Researcher: The target is a peptidase S24/S26A/S26B/S26C domain-containing protein, with this sequence: MIDLLRDVLAREGACWVREASPSMAPLVRPGDELCLTPVPPARLRAGALVGYRRADRLVVHRVLARRRAFVVTKGDALGDPDSPVAWEDVVGRVVALRTPAGRRVDLAAFPWPLLDRALAVLAVVGARFEPGGPAWKALRAPFHLVARLARGAR

The starting minibinder is: MMRRLRYRDRVTGEVFEAIERYDPDEGYYVEPILVYPDGSEFIFTVPRNVDRVFAFLRDSGRYELL

A model of the two together, with the target as the first chain:
């Protein structure tokens, strides 16, 4: 199925993937759909949401850092960064989300390039703290504010 | 009649369904669905160009219609 997704992305330019995981909460929640597009490695910036293959499944997480041979990613709701992601396992970048209630968020439009970078910095800092502890919770407040502003009350 | 076809990926052995659907706001689209052995699903939506997507599945040589 991941290979079909890659082929369709190459031919059609975009697909909507249904998210089942809470790992990108609060911004992305189970039941959301995420619009993936192809992305050249040079255009995948820190803070962007990326879909990648792991164990024949699609994972959508935030880019924390780029390296020559791999990308470092993390789920917003998770404590630790992911194991390194080889560039060949990158499937696409997320450019939009839509909620089950029908709200559509353009994640490629201003001010998302700035918000993405800020959230990635906070995720790097937050990875040093125990999930659920007071410092970790304080570093979560911008994630909740951004999600509330982007999604509204839904 | 909207299409609901089953395919086997000849390379991976995976079996999935490609379902033609209609949404009043988005029009016709194709929704491939794979069910993993643990019962979880992988679902995506290919907007527009439904006939082109089914032609690709038919003509690629990789996907066997079941």
């Amino acid at each position: 199925m991941i290979d079909l997704l890659r082929d369709v992305l190459a031919r059609e330019g975009a697909c909507w993937v249904r998210e089942a995981s809470p790992s990108m909460a609060p911004l992305v929640r189970p039941g959301d759909e995420l619009c993936l597009t192809p992305v050249p490695p040079a255009r995948l910036r820190a803070g962007a949401l990326v879909g990648y293959r792991r164990a024949d499944r699609l994972v959508v997480h935030r880019v924390l850092a780029r390296r020559r041979a791999f990308v470092v990613t993390k789920g917003d709701a998770l404590g630790d960064p992911d194991s390194p992601v080889a560039w060949e396992d990158v499937v696409g970048r997320v450019v939009a989300l839509r909620t089950p209630a029908g709200r559509r968020v353009d994640l490629a439009a201003f001010p998302w390039p700035l918000l993405d970078r800020a959230l990635a910095v906070l995720a790097v800092v937050g990875a040093r703290f125990e999930p659920g502890g007071p410092a970790w919770k304080a570093l979560r407040a911008p994630f909740h504010l951004v999600a509330r502003l982007a999604r509204g009350a839904r | 009649m909207m299409r609901r076809l089953r395919y086997r990926d000849r390379v991976t052995g995976e079996v999935f369904e490609a379902i033609e659907r209609y949404d009043p706001d988005e029009g016709y689209y194709v929704e491939p669905i794979l069910v993993y052995p643990d019962g979880s699903e992988f679902i995506f939506t290919v907007p527009r160009n439904v006939d082109r997507v089914f032609a690709f599945l038919r003509d690629s040589g990789r996907y066997e219609l079941l």

Modeller: Every structure and every change in binding here is predicted, not measured.

Researcher: The first variant makes Thr12→Ile and Phe44→Leu in the binder. Thr12, in a loop, only grazes target Asp3, while Phe44, on strand 4, lies against target Met1, Leu4, Leu5, Cys15 and Val17. What happens?

Modeller: The modelled interaction gets much weaker, and the binder has no reliable placement. Leucine may be too small for that hydrophobic patch, though the loop mutation could also contribute.

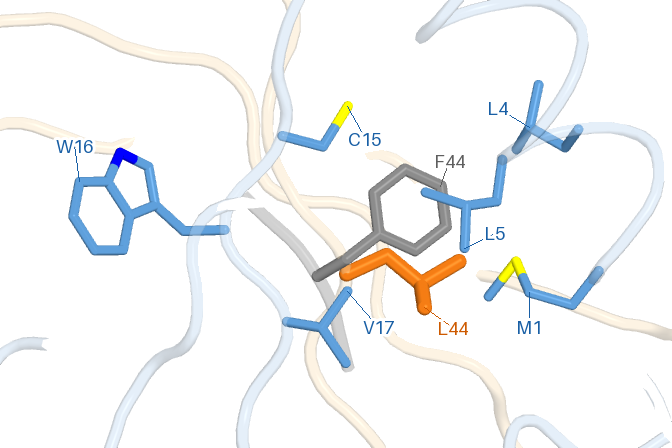
Phe44→Leu overlaid on the parent's pose near target Met1, Leu4, Leu5, Cys15 and Val17, with the old side chain gray, the new one orange and target residues blue. Only one of the repeated predictions is pictured each time, with dashes for its possible hydrogen bonds; only those that persist from model to model count as bonds in the text.

Researcher: What about Ser40→Tyr with Asn49→His? Ser40, on strand 4, hydrogen-bonds to target Arg57, and loop residue Asn49 to target Glu12.

Modeller: This variant scores far below the parent sequence, with no dependable bound arrangement. Rings replace two small polar side chains and may disrupt their hydrogen bonds, but the effects can't be separated.

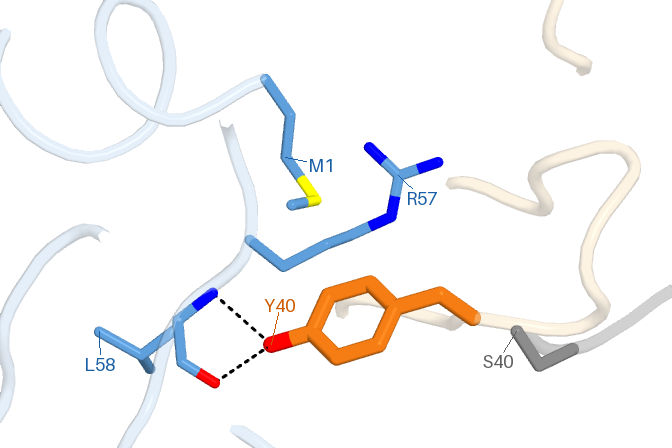
Ser40→Tyr beside target Met1, Arg57 and Leu58.

Researcher: Ile33, on binder strand 3, just brushes target Met1. How does Ile33→Trp fare?

Modeller: It scores about level with the parent sequence and isn't kept. Tryptophan hardly reaches Met1 either, so its extra bulk apparently adds little to the interface.

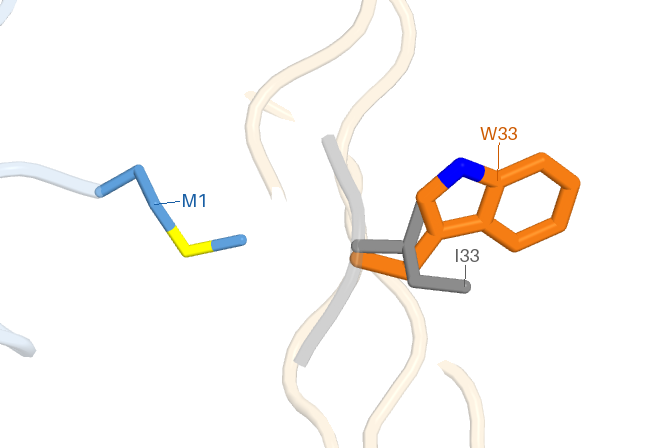
Ile33→Trp with target Met1.

Researcher: And Phe42→Leu? That strand 4 ring rests on target Met1, Ile2 and Leu58.

Modeller: The modelled interaction becomes far weaker, leaving no trustworthy pose. This mutation comes alone, so the loss belongs to position 42. Leucine is still hydrophobic, but it probably can't span those target side chains as the broad ring does.

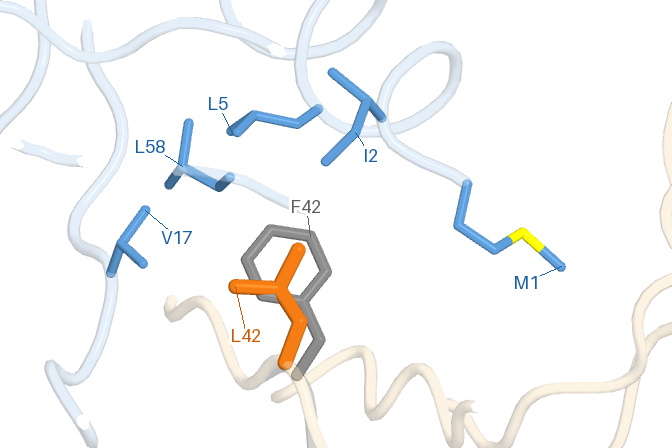
Phe42→Leu among target Met1, Ile2, Leu5, Val17 and Leu58.

Researcher: Next come Pro32→Glu and Asp38→Ala. Pro32, on strand 3, sits against target Met1 and Leu4, and loop residue Asp38 forms a salt bridge with target Arg57.

Modeller: Together they score far below the parent sequence, and the binder's position is uncertain. Either could be costly: one puts a charge beside hydrophobic residues, and the other removes the charge that pairs with arginine.

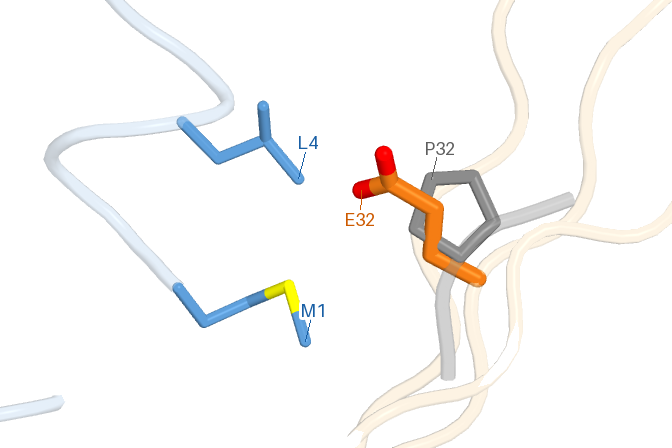
Pro32→Glu next to target Met1 and Leu4.

Researcher: Tyr36, on binder strand 3, hydrogen-bonds to the backbone of target Asp56 and leans on target Arg57, the partner of binder Asp38. What do Tyr36→Val and Asp38→Glu do?

Modeller: They make the modelled interaction much weaker, and no convincing complex emerges. Valine lacks tyrosine's reach and hydroxyl, while glutamate keeps the charge but may hold it in the wrong place.

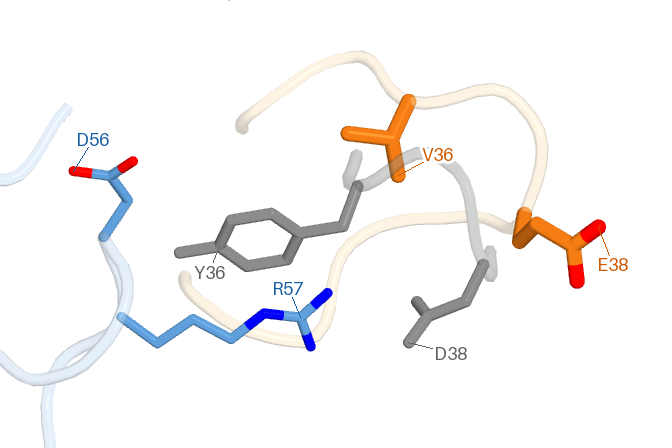
Tyr36→Val and Asp38→Glu overlaid on the parent's pose, with target Asp56 and Arg57.

Researcher: Suppose that tyrosine changes by Tyr36→Ile, along with Thr45→Ile. Thr45, on strand 4, pairs backbone to backbone with target Trp16.

Modeller: The variant scores far below the parent sequence and can't be placed with confidence. Losing the tyrosine's contacts is a plausible cause, shared with the previous variant, but neither tests position 36 alone.

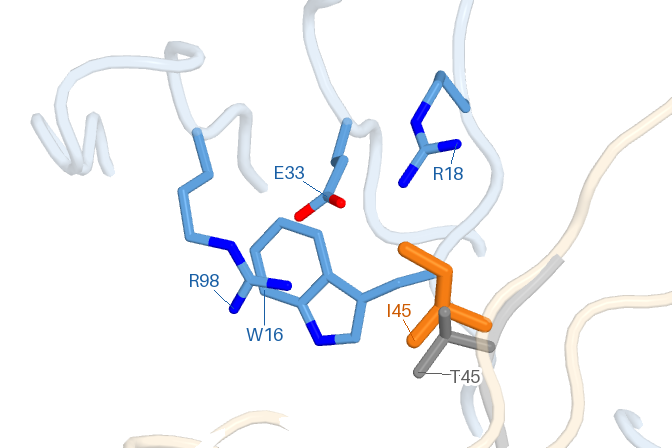
Thr45→Ile near target Trp16, Arg18, Glu33 and Arg98.

Researcher: What about Gly27→Arg, on strand 3, where the glycine makes no lasting contact with the target?

Modeller: The modelled interaction gets far weaker, with no settled pose. Target contacts don't explain this. Glycine allows backbone shapes that other residues resist, so the binder's own fold may need it.

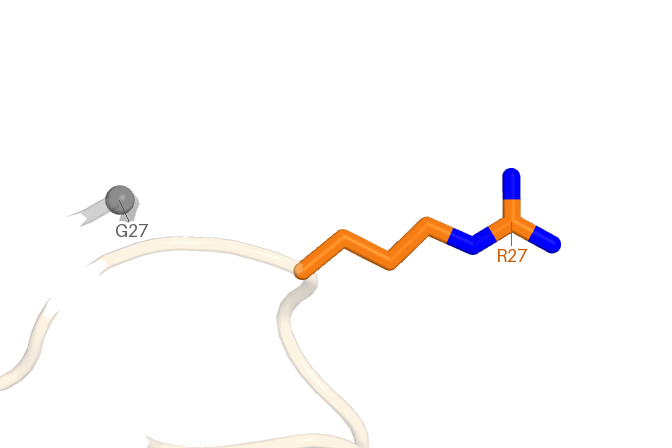
Gly27→Arg overlaid on the parent's pose, with no target residue near enough to draw.

Researcher: Binder Leu34, on strand 3, touches target Met1, and binder Leu57, in the helix, touches target Leu4. How do Leu34→Val and Leu57→Asn turn out?

Modeller: They score far below the parent sequence, and the docking is unreliable. Valine may be too short to reach Met1, and polar asparagine may suit neither Leu4 nor the packing of the binder's helix.

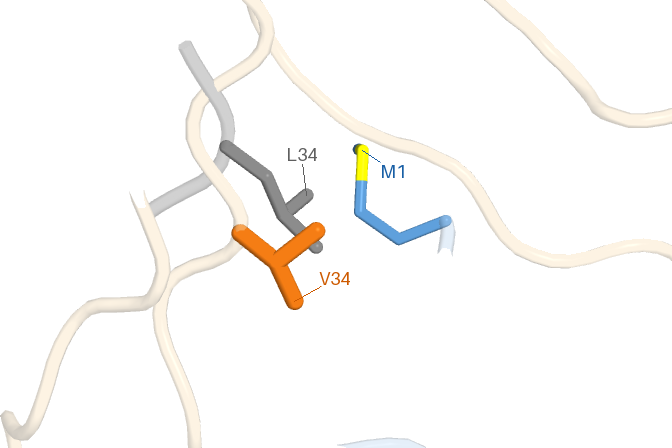
Leu34→Val beside target Met1.

Researcher: And Leu34→Gln alone, at that same contact with target Met1?

Modeller: The modelled interaction gets stronger, and this becomes the parent sequence. Gln34 still lies against Met1 and adds a hydrogen bond to its backbone. Glutamine seems long enough to preserve the packing while offering a polar tip. The gain comes even though binder Glu14 now sits near the like charge of target Asp56.

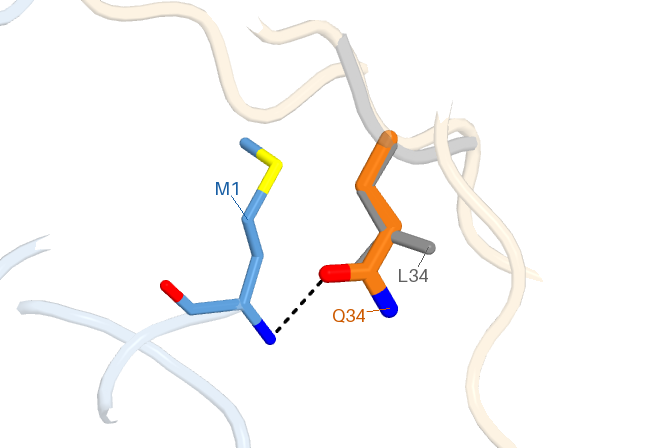
Leu34→Gln beside target Met1.

Researcher: On that background, what about Glu26→Phe with Leu57→Phe? Glu26, on strand 3, only skims target Arg98 here, and Leu57 touches target Leu4.

Modeller: The pair scores far below the parent sequence, without a credible bound structure. A ring at 57 might crowd the helix, and one at 26 removes a negative charge near arginine. Which matters more is unclear.

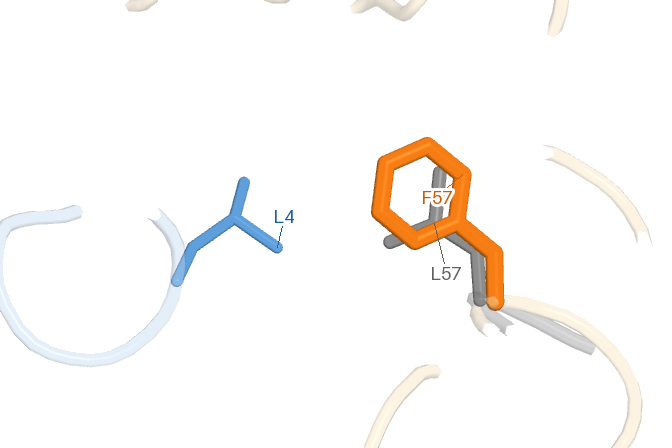
Leu57→Phe with target Leu4.

Researcher: Take Ile43→Leu and Phe44→Ile, both on strand 4. Ile43 rests on target Arg18 and pairs with its backbone, and Phe44 covers the target's hydrophobic patch around Leu4 and Val17.

Modeller: The modelled interaction is weaker. Leu43 keeps both contacts with Arg18, but Ile44 reaches only target Met1, Leu5 and Cys15, losing Leu4 and Val17. Binder Thr45 gains a hydrogen bond to target Glu33, while the salt bridge from binder Glu31 to Arg18 disappears, along with some nearby packing. Poorer coverage of the patch is the likeliest cause.

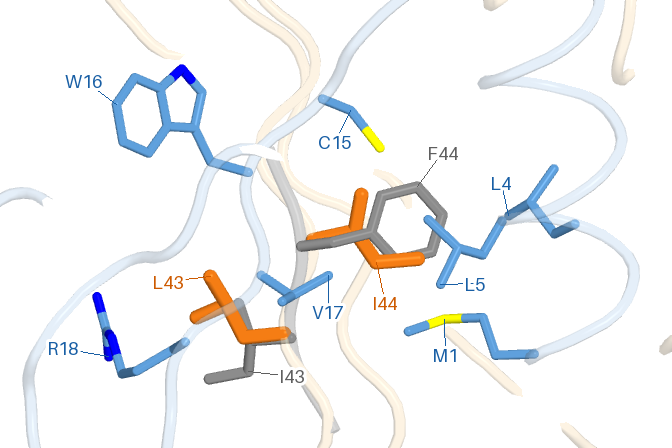
Phe44→Ile and Ile43→Leu with target Met1, Leu4, Leu5, Cys15, Val17 and Arg18.

Researcher: How about Thr45→Ser and Phe56→Tyr? Thr45 has its backbone bond to target Trp16, and Phe56, in the helix, lies against target Leu4, Asp7 and Arg11.

Modeller: This scores above the parent sequence, and both mutations carry forward. Ser45 keeps the backbone bond, Tyr56 keeps the ring's contacts and adds a hydrogen bond to Asp7, and binder Val46 now reaches target Cys15. The new hydroxyl plausibly suits this charged stretch of target helix, though serine may contribute too.

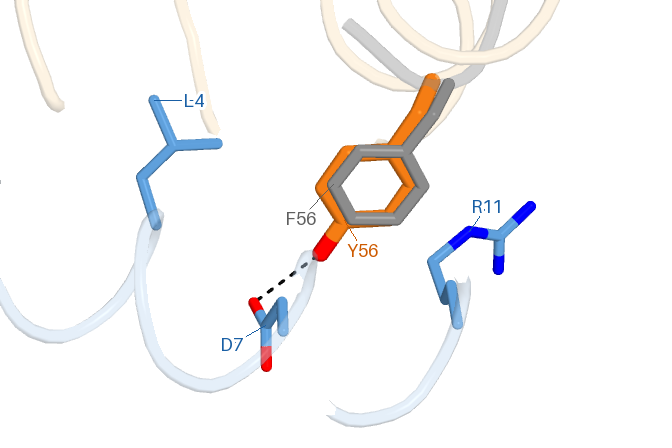
Phe56→Tyr against target Leu4, Asp7 and Arg11.

Researcher: On binder strand 3, Glu31 forms a salt bridge with target Arg18, and Pro32 touches target Met1 and Leu4. What follows from Glu31→Gln and Pro32→Phe?

Modeller: The modelled interaction strengthens, so both join the parent sequence. Gln31 hardly meets Arg18, while Phe32 lies on Met1 and Leu4. Binder Tyr36 gains packing against target Asp56, although binder Tyr56 and Leu57 lose Leu4, and Val46 loses target Cys15. A larger hydrophobic face, or a more regular strand without proline, may outweigh those losses, but neither mutation is tested alone.

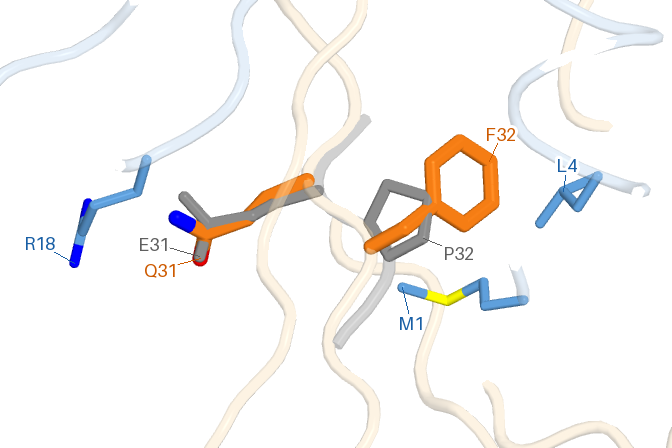
Pro32→Phe and Glu31→Gln near target Met1, Leu4 and Arg18.

Researcher: What does Phe44→Trp do? The phenylalanine still contacts target Met1, Leu4, Leu5, Cys15 and Val17.

Modeller: The modelled interaction is essentially unchanged, so Phe44 stays. Tryptophan keeps those contacts and adds target Val8, and binder Tyr56 and Leu57 regain Leu4. However, binder Gln34 loses its hydrogen bond to Met1. The patch appears to accept a larger ring, with gains and losses perhaps cancelling.

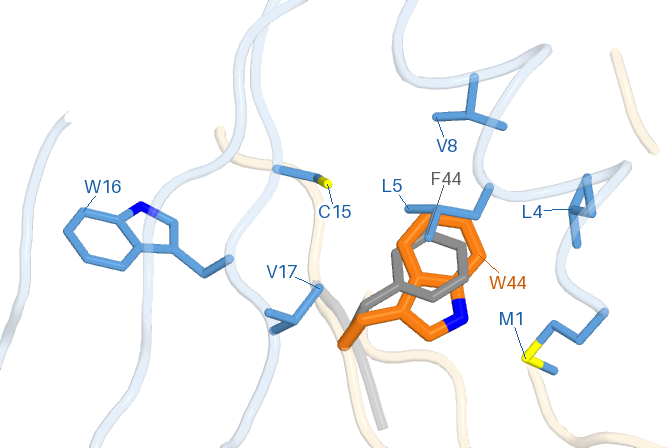
Phe44→Trp among target Met1, Leu4, Leu5, Val8, Cys15 and Val17.

Researcher: Consider Tyr36→Asp with Ile43→Tyr. Tyr36 lies against target Asp56 and Arg57 and bonds to the Asp56 backbone, while Ile43 has its packing and backbone pairing with target Arg18.

Modeller: That variant scores far below the parent sequence. Asp36 makes no persistent target contact, and Tyr43 touches Arg18 without the backbone bond. Binder Phe16 also loses target Met1. New contacts elsewhere, such as binder Phe32 with target Val8, apparently can't make up for the missing ring at 36 and the loosened strand pairing.

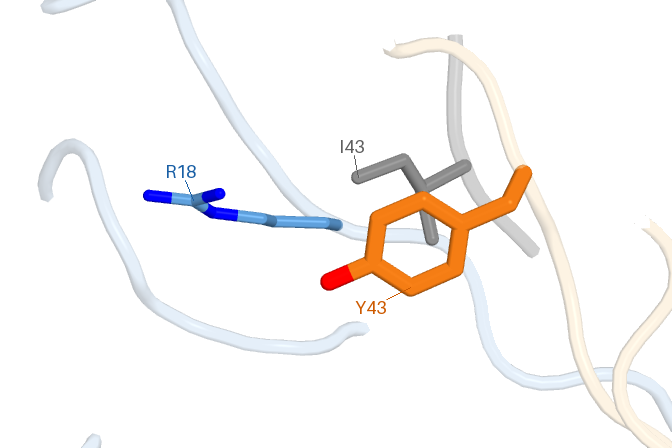
Ile43→Tyr beside target Arg18.

Researcher: And Asp38→Ser with Tyr63→Phe? Asp38 has its salt bridge to target Arg57, and Tyr63, on strand 5, rests on target Leu4.

Modeller: The modelled interaction gets much weaker. Ser38 has no stable hold on the target, whereas Phe63 still touches Leu4. The central rings shift their contacts too, with binder Phe32 trading target Met1 for Val8. The lost salt bridge is the likelier cause, though a role for the tyrosine's hydroxyl can't be excluded.

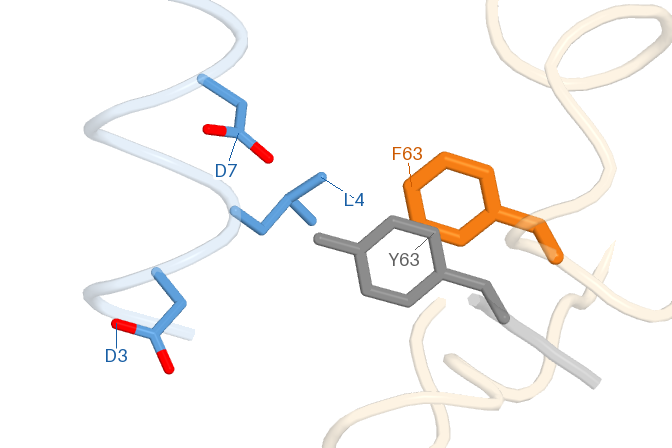
Tyr63→Phe near target Asp3, Leu4 and Asp7.

Researcher: What about Ser40→Tyr paired with Arg52→Lys? Ser40 hydrogen-bonds to target Arg57. Arg52, in the helix, forms a salt bridge with target Glu12 and bonds to the backbone of target Arg11.

Modeller: It scores below the parent sequence. Tyr40 lies against Arg57 without the hydrogen bond, and Lys52 keeps the salt bridge but loses the bond to Arg11. Each gives up a hydrogen bond that its new packing probably doesn't repay.

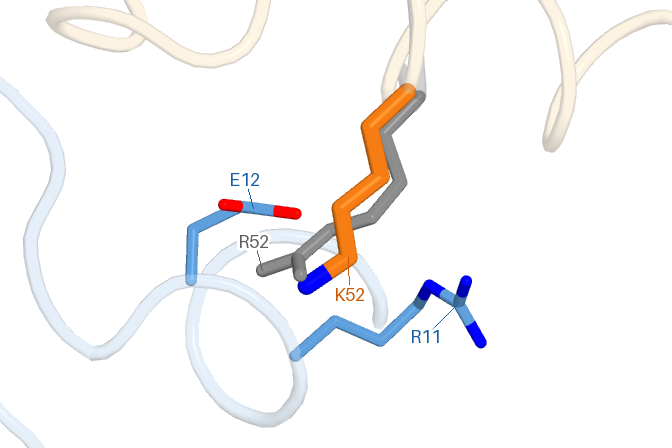
Arg52→Lys with target Arg11 and Glu12.

Researcher: Which design comes out best overall?

Modeller: The one carrying Glu31→Gln, Pro32→Phe, Leu34→Gln, Thr45→Ser and Phe56→Tyr. It scores far above the starting design, and its interface is predicted with confidence. Its sequence is: MMRRLRYRDRVTGEVFEAIERYDPDEGYYVQFIQVYPDGSEFIFSVPRNVDRVFAYLRDSGRYELL

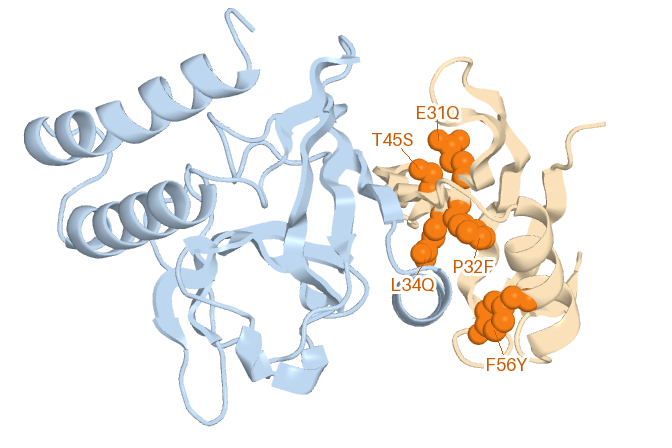
The whole final complex, with the target pale blue, the binder pale orange and side chains that differ from the start as orange spheres.

Researcher: So what does this target want from a binder?

Modeller: The predictions favor aromatic cover over the target's hydrophobic surface around Met1, Ile2, Leu4, Leu5 and Val17. In the binder, that means phenylalanine at 42, phenylalanine or tryptophan at 44, and probably phenylalanine at 32. Alongside them, binder positions 43 and 45 pair with the backbone of target Arg18 and Trp16, using isoleucine and serine in the best design.

Around that core, they favor side chains that both pack and hydrogen-bond: binder Gln34 with target Met1, Tyr36 with target Asp56, and Tyr56 with target Asp7. They also favor keeping binder Asp38 and Ser40 facing target Arg57, and binder Asn49 and Arg52 facing target Glu12.

The clearest things to avoid in the binder are leucine at 42 and arginine in place of Gly27. The predictions also argue against smaller aliphatic residues at 44, a negative charge at 32, and replacing Tyr36, Asp38 or Leu57, though those lessons come from paired mutations and are less certain.